# Designing a minibinder for a C39 peptidase protein

The target is a cysteine peptidase family C39 domain-containing protein from Thalassolituus, and the sequence shown may be one domain of it.

Target: MKWIYSLLLVVSMTVMTASADNAELESSGCAHMLATLLNERVGQTLTEADAFWLLLLNGDVQKIAESNGFSLMDIRLAAKAVGVEARAYRSDDLLLDLAERTRVQNDGPYLLLQDRTDGADRFMLYDGEEEGYVWLRDPFAGKVRVPASEFNGLFVPYVVIIEEQSPGFSGL

Starting binder, 68 residues in three helices: SERERRAEFVARLERRIARIGETLERAGASREARELFEEFAREFLRRLRRAVDEGDDEGLDFFERFAR

Modelled complex:
């Protein structure tokens, strides 16, 4: 199982870096969630390390280093490098808008940003709403859920959606 | 030639990665973050060179996107 040791080493070093300094580039889970999103939506076979390099090689490295994190623009440029259009939309009611988008277009999962009070960003995926809960993927904890009544307050009012053709979402 | 194109692509990507490393140092990245970056860079370049050596056209098309 040689690949297991290589994967465990990469994950362990990423976690050690994140736990040692909350300003580390991977503490937000951006690379992990972007790889997951691209793999599921467009059939890519990206590792977390591949998405990390897409973000660094196509993004604004000076700004990334200064802010200790990836921006929505870095995500859009990384997706563009693999031929995928990703767009950020503002929503004043994420719960309502994402439930409607799932029902009408069914083009998820959707990428969300949690601006934590300790200053460390956290990227997560929205997987849908069921029985009063929103289902999410946390880059470190995996599949999690939150009560729908609490969902809007946990995230910044933006969502990133993968669009392979002309944009159809008109939220702004 | 195809071999020359692939060699130039590898050299270009290695230079870009070196410049990213310099930017991280100037921005004050911790020693631990710089060591992690260096390990990721070695593994990434190893995968790239393996794809070149094996003539893996699908893998090379993927890696060429990183050179934009």
């Amino acid at each position: 199982m040689k690949w297991i040791y290589s994967l465990l080493l990469v994950v362990s070093m990423t976690v050690m870096t994140a736990s040692a300094d909350n300003a580390e580039l991977e503490s937000s889970g951006c690379a992990h969630m972007l790889a997951t999103l691209l793999n599921e939506r467009v059939g890519q076979t990206l590792t977390e390390a591949d998405a990390f390099w897409l973000l660094l090689l196509n993004g604004d490295v000076q700004k990334i280093a200064e802010s200790n994190g990836f921006s929505l623009m870095d995500i859009r440029l990384a997706a563009k490098a693999v031929g995928v259009e990703a767009r950020a939309y503002r929503s004043d009611d994420l719960l309502l808008d994402l439930a409607e988008r799932t029902r009408v277009q069914n083009d998820g999962p959707y990428l969300l940003l949690q601006d934590r009070t300790d200053g460390a960003d956290r990227f997560m995926l929205y997987d849908g709403e069921e029985e009063g809960y929103v289902w999410l993927r946390d880059p470190f904890a995996g599949k999690v859920r939150v009560p729908a009544s609490e969902f809007n307050g946990l995230f910044v009012p933006y969502v990133v959606i993968i669009e392979e053709q002309s944009p159809g979402f008109s939220g702004l | 030639s195809e071999r020359e194109r692939r060699a130039e692509f590898v050299a270009r990507l290695e230079r870009r990665i070196a410049r990213i490393g310099e930017t991280l140092e100037r921005a004050g990245a911790s020693r631990e973050a710089r060591e992690l970056f260096e390990e990721f860079a070695r593994e990434f370049l190893r995968r790239l060179r393996r794809a070149v050596d094996e003539g893996d056209d699908e893998g090379l098309d993927f890696f060429e996107r990183f050179a934009r």

The site includes a helical surface of the target bearing Asp50, Phe52, Trp53, Leu54, Leu56, Leu57, Asn58, Val61 and Ala65, along with the largely polar stretch from Ala20 to Glu26. Every structure and change in binding described here is a computational prediction, unconfirmed by measurement. All substitutions are in the binder, each made on the best design so far.

## Glu39 to Trp

Q: Glu39, in helix 2, has no lasting contact with the target. What does Trp do here?

A: Predicted binding is essentially unchanged, and Glu stays. The binder shifts and its Leu36 meets target Val11, but the Trp finds no stable partner.

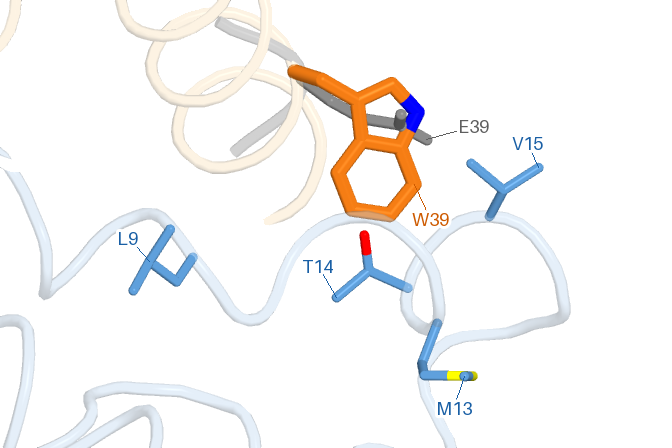
Glu39 to Trp with target Leu9, Met13, Thr14 and Val15; close-ups show the old side chain gray, the new one orange and target residues blue. These views use one predicted model apiece and draw its polar contacts as dashes; a bond that most other predictions lack is treated as absent in the text.

## Phe66 to Leu

Q: Phe66, in helix 3, rests against target Asp50, Trp53, Leu54 and Leu57. How does the smaller Leu fare?

A: The modelled interaction gets much stronger, and Leu is carried forward. The binder repositions, with Leu66 against target Leu54 and its backbone hydrogen-bonded to target Asn58. A smaller hydrophobic group may let the helix seat better.

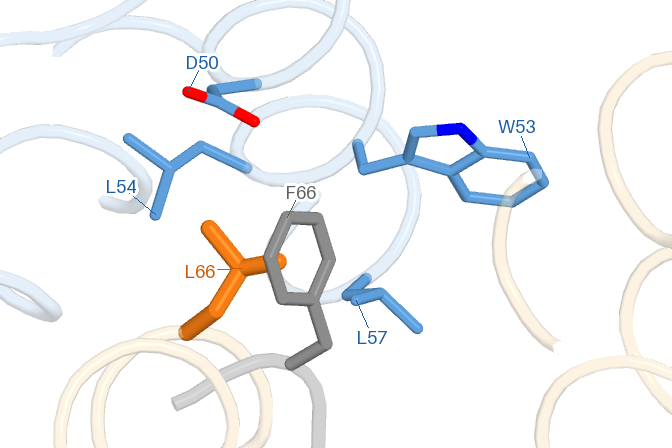
Phe66 to Leu with target Asp50, Trp53, Leu54 and Leu57.

## Leu66 to Arg

Q: Leu66 contacts target Leu54 and Asn58. What happens with Arg?

A: This variant is a far poorer predicted binder and is dropped. No reliable binding arrangement emerges, probably because a long, charged side chain suits this leucine-rich patch badly.

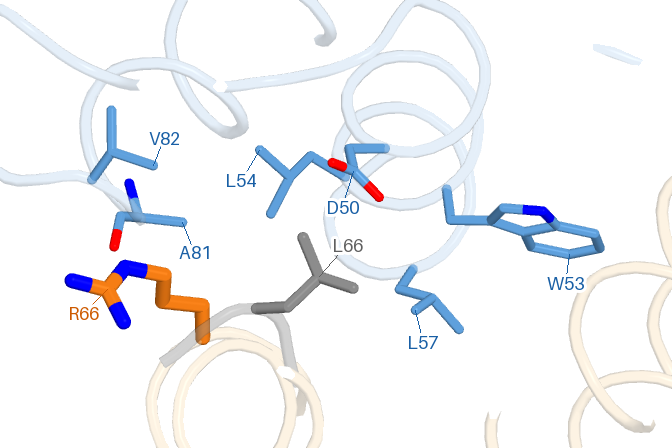
Leu66 to Arg with target Asp50, Trp53, Leu54, Leu57, Ala81 and Val82.

## Arg16 to Met

Q: Arg16, in helix 1, hydrogen-bonds to the backbone of target Leu57. What does Met change?

A: The variant is predicted to bind much more weakly, so Arg stays. Met lies against Leu57 without the hydrogen bond, and the binder moves. These contacts alone do not establish the cause.

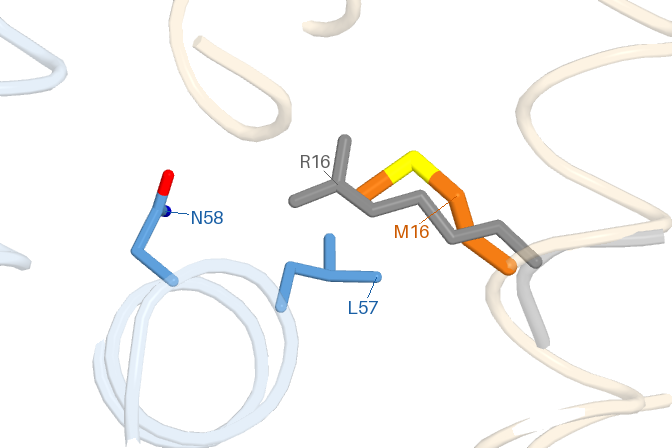
Arg16 to Met with target Leu57 and Asn58.

## Arg16 to Pro

Q: How does Pro fare in place of the same Arg, with its bond to target Leu57?

A: It scores far below the best design so far and is discarded. Its placement on the target is uncertain. Pro lacks a backbone NH and probably disrupts helix 1.

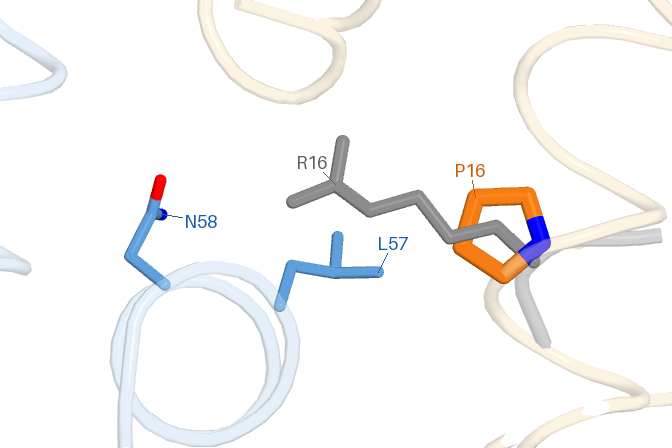
Arg16 to Pro, laid onto the earlier design's pose, with target Leu57 and Asn58.

## Ile17 to Glu

Q: Ile17, in helix 1, sits against target Trp53. What follows from Glu?

A: Predicted binding diminishes sharply, and Ile stays. Glu still reaches Trp53, but the binder shifts and its Phe62 leaves target Asp50. Burying a charge here is probably costly.

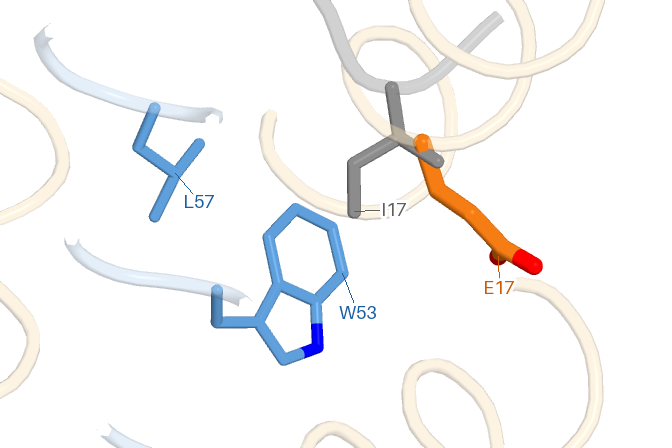
Ile17 to Glu with target Trp53 and Leu57.

## Leu24 to Val

Q: Leu24, in helix 1, contacts target Ala65. What does shortening it to Val do?

A: The variant scores about level, so Leu remains. Val only grazes Ala65. As the binder shifts, its Leu36 meets target Glu26 and its Phe40 backbone hydrogen-bonds to target Trp53, perhaps compensating.

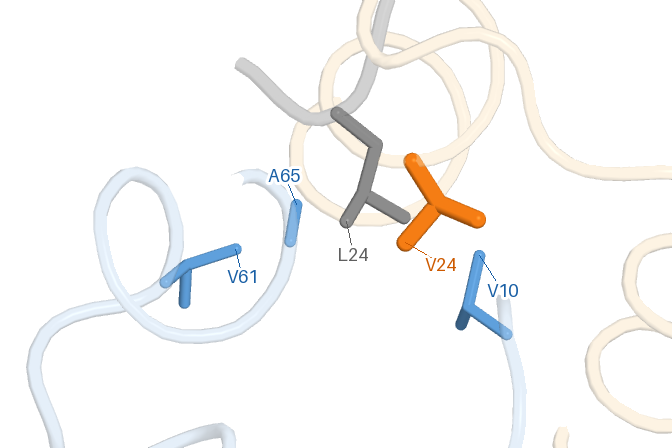
Leu24 to Val with target Val10, Val61 and Ala65.

## Glu32 to Gly

Q: Glu32, in helix 2, lies near target Asp21, which is also negative. How does Gly compare?

A: Gly is predicted to boost binding and is kept. The binder adjusts, with Gly32 just brushing Asp21. Relief of charge repulsion is the likely reason.

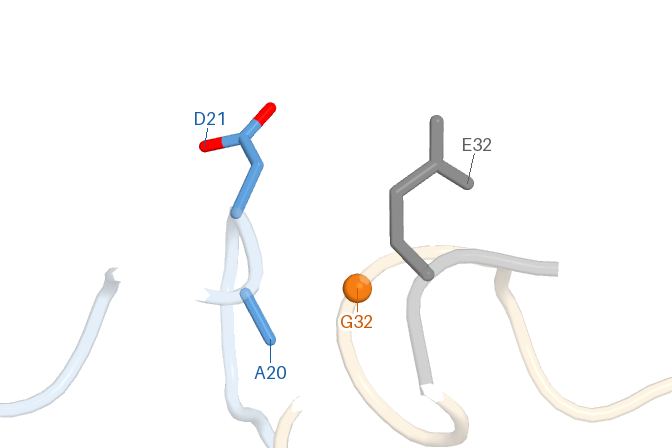
Glu32 to Gly with target Ala20 and Asp21.

## Phe40 to Glu

Q: Phe40, in helix 2, lies against target Phe52 and Trp53. What does Glu do there?

A: The variant is a better predicted binder and becomes the best design so far. Glu touches both rings, while binder Arg68 loses target Ala81. The contacts do not explain the gain, though Glu might rest its methylene groups on the rings with its charge in water.

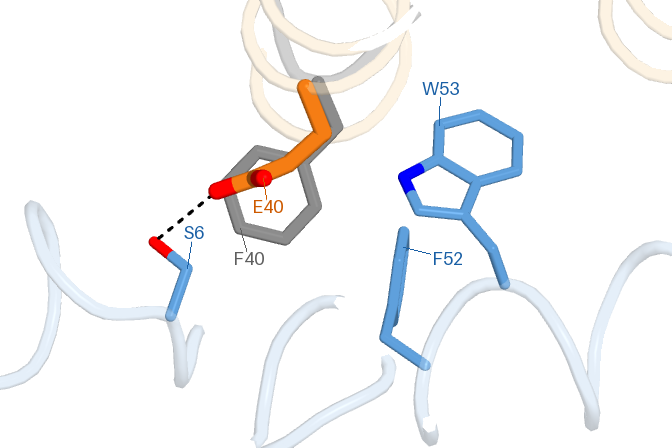
Phe40 to Glu with target Ser6, Phe52 and Trp53.

## Ala67 to Ile

Q: Ala67, in helix 3, lightly touches target Leu57. What comes of the larger Ile?

A: The modelled interaction gets weaker, and Ala stays. Ile makes no lasting contact, binder Glu40 loses target Trp53, and binder Leu66 loses its bond to target Asn58. The branched side chain may unsettle the helix end.

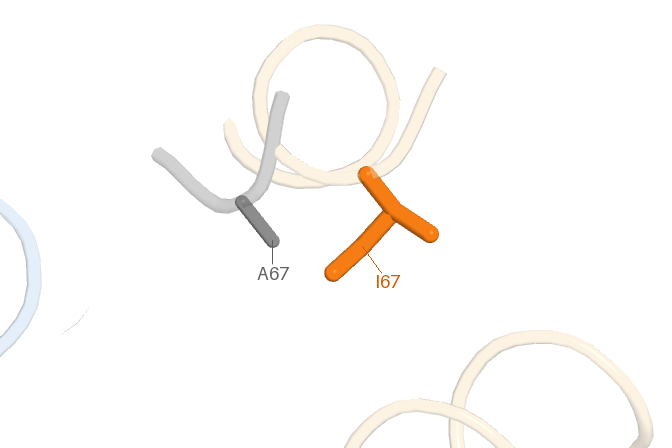
Ala67 to Ile, with the old binder laid onto the new pose and no target residue close enough to draw.

## Leu24 to Ile

Q: Leu24 now contacts target Val61 and Ala65. How does its isomer Ile compare?

A: Predicted binding hardly moves, and Leu is retained. Ile only skims both residues, and binder Ile20 loses target Leu56. As with Val, close packing here appears dispensable.

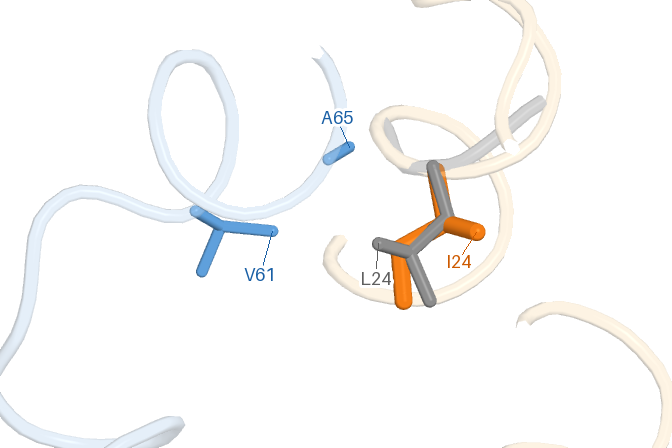
Leu24 to Ile with target Val61 and Ala65.

## Phe44 to His

Q: Phe44, in helix 2, presses against target Trp53. What happens with His?

A: The variant scores far below its parent and is dropped. No dependable complex is modelled. The smaller, more polar ring probably cannot replace Phe's hydrophobic packing.

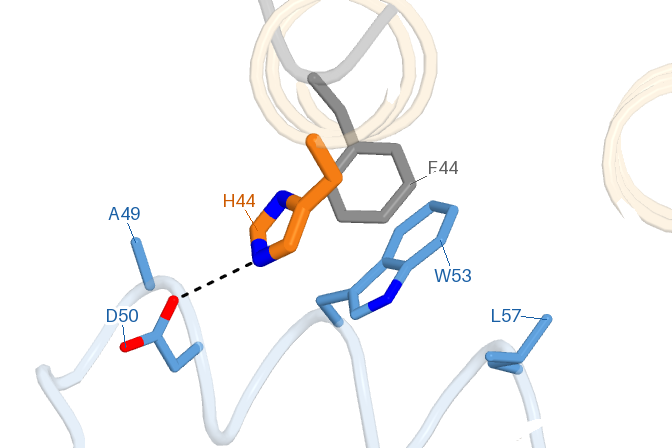
Phe44 to His with target Ala49, Asp50, Trp53 and Leu57.

## Ser30 to Tyr

Q: Ser30, in the loop before helix 2, touches target Ala23 and hydrogen-bonds to its backbone. What does Tyr bring?

A: This variant is predicted to bind more weakly, so Ser stays. Tyr merely brushes target Asn22. Binder Phe37 loses target Leu56, and binder Glu40 loses target Phe52 and Trp53. Tyr is probably too long to reproduce Ser's close hydrogen bond.

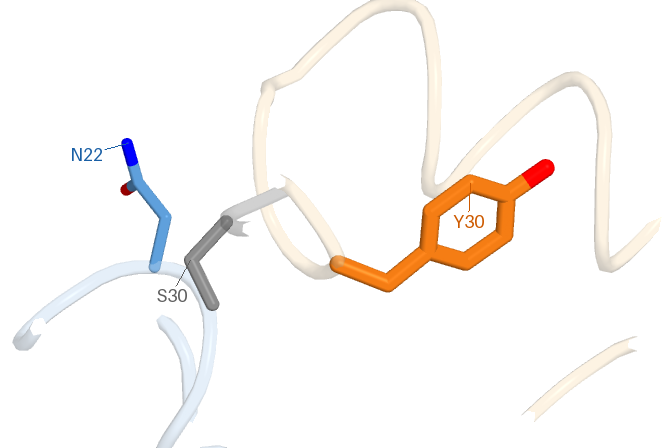
Ser30 to Tyr, with the old binder laid onto the new pose and target Asn22 drawn.

## Arg16 to Thr

Q: Arg16 still bonds to the backbone of target Leu57. What does the short, polar Thr do?

A: Predicted binding is about the same, and Arg remains. Thr hardly reaches Leu57, so the hydrogen bond appears optional in this design. Losing it may not be what hurt the Met variant, although that came from an earlier design.

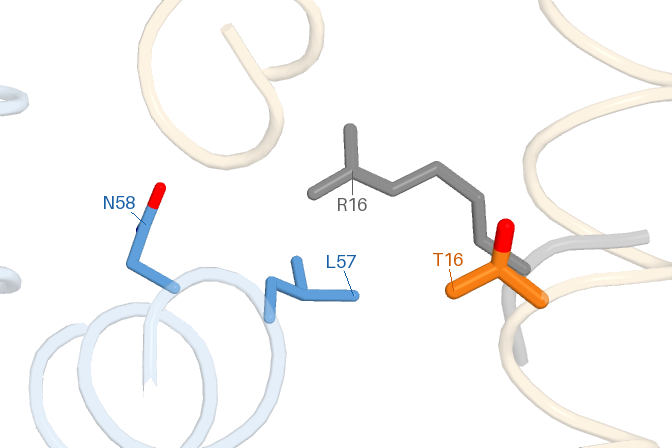
Arg16 to Thr with target Leu57 and Asn58.

## Arg16 to Lys

Q: How does Lys, also positive, compare with Arg beside target Leu57?

A: The two score alike, and Arg stays. Lys keeps the hydrogen bond and lies against Leu57, while binder Arg68 regains target Ala81. Both tolerated replacements are polar, suggesting a partly exposed position.

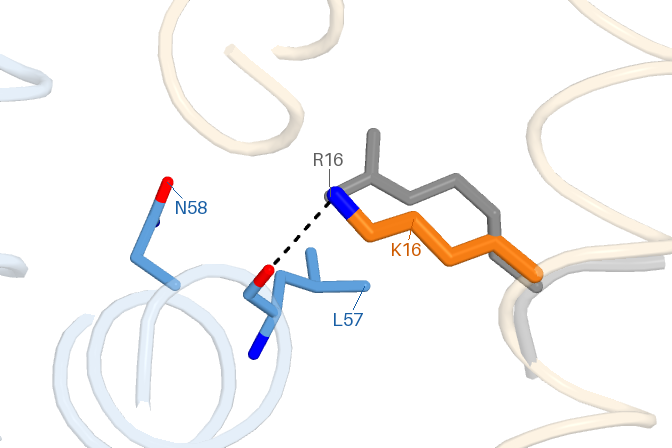
Arg16 to Lys with target Leu57 and Asn58.

## Gly32 to Gln

Q: Gly32 now grazes target Asn22. What does Gln change?

A: The modelled interaction holds steady, and Gly is retained. Gln lightly touches target Glu24. Since neutral Gln matches Gly, the earlier gain probably came from removing charge rather than bulk.

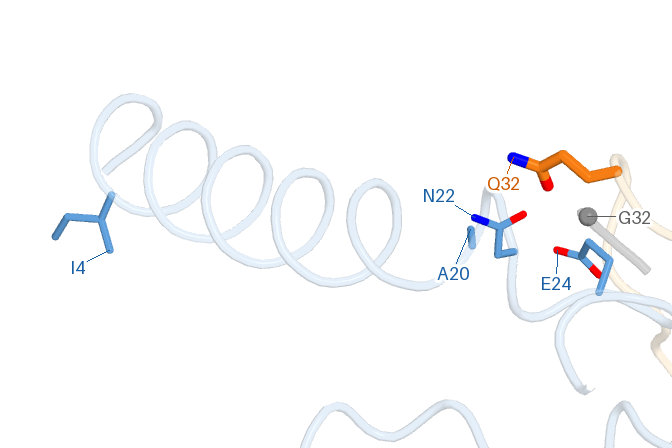
Gly32 to Gln with target Ile4, Ala20, Asn22 and Glu24.

## Leu36 to His

Q: Leu36, in helix 2, makes glancing contact with target Leu25 and Glu26. How does His fare?

A: The variant is predicted to bind more tightly and is kept. His settles against target Glu24 and Phe52. Binder Ala29 also meets target Ala65, while binder Ser30 touches target Asp21 and forms a backbone hydrogen bond to target Asn68. A polar ring plausibly suits a spot that is both acidic and aromatic.

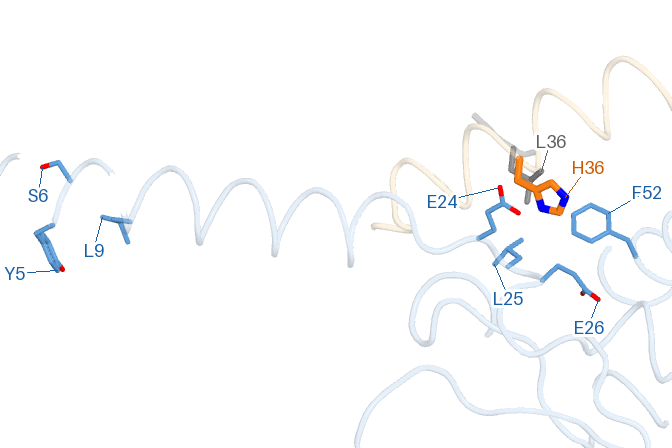
Leu36 to His with target Tyr5, Ser6, Leu9, Glu24, Leu25, Glu26 and Phe52.

## The final design

The best design overall carries Phe66 to Leu, Glu32 to Gly, Phe40 to Glu and Leu36 to His. It is a far better predicted binder than the start, with a confidently modelled interface.

Final binder: SERERRAEFVARLERRIARIGETLERAGASRGAREHFEEEAREFLRRLRRAVDEGDDEGLDFFERLAR

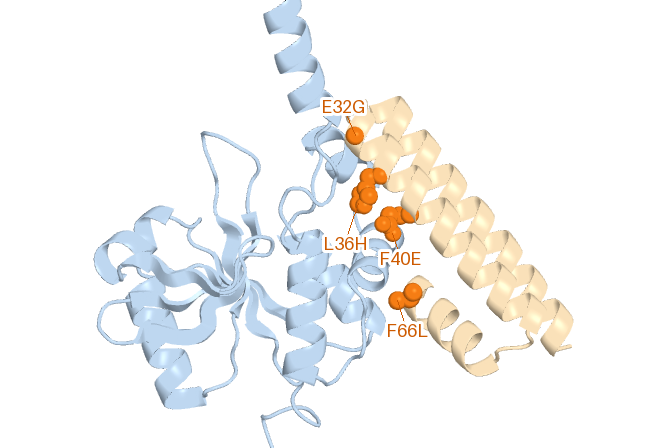
The final complex, with the target pale blue, the binder pale orange and side chains that differ from the start as orange spheres.

## What this target wants

The predictions favor hydrophobic cover for target Trp53, supplied by binder Ile17, Phe37, Ala41 and Phe44. They strongly disfavor Glu at 17 and His at 44, yet prefer Glu to Phe at binder position 40. Against target Leu54, binder position 66 does much better with Leu than with Phe or Arg, and its neighbor 67 does better with Ala than Ile.

Binder Leu13 and Ile20, neither of them varied, cover target Leu57. Binder position 16 accepts polar Arg, Lys or Thr, but the predictions advise against Met and Pro. Position 24 tolerates Leu, Val or Ile.

Along target Asp21 to Glu24, the predictions favor small, hydrogen-bonding Ser over bulky Tyr at binder position 30, a neutral residue at 32, and His at 36. Binder Arg31 and Arg47, also untested, form modelled salt bridges with target Asp21 and Asp50. The favored pattern is a snug hydrophobic center with a polar rim that keeps negative charge away from target Asp21.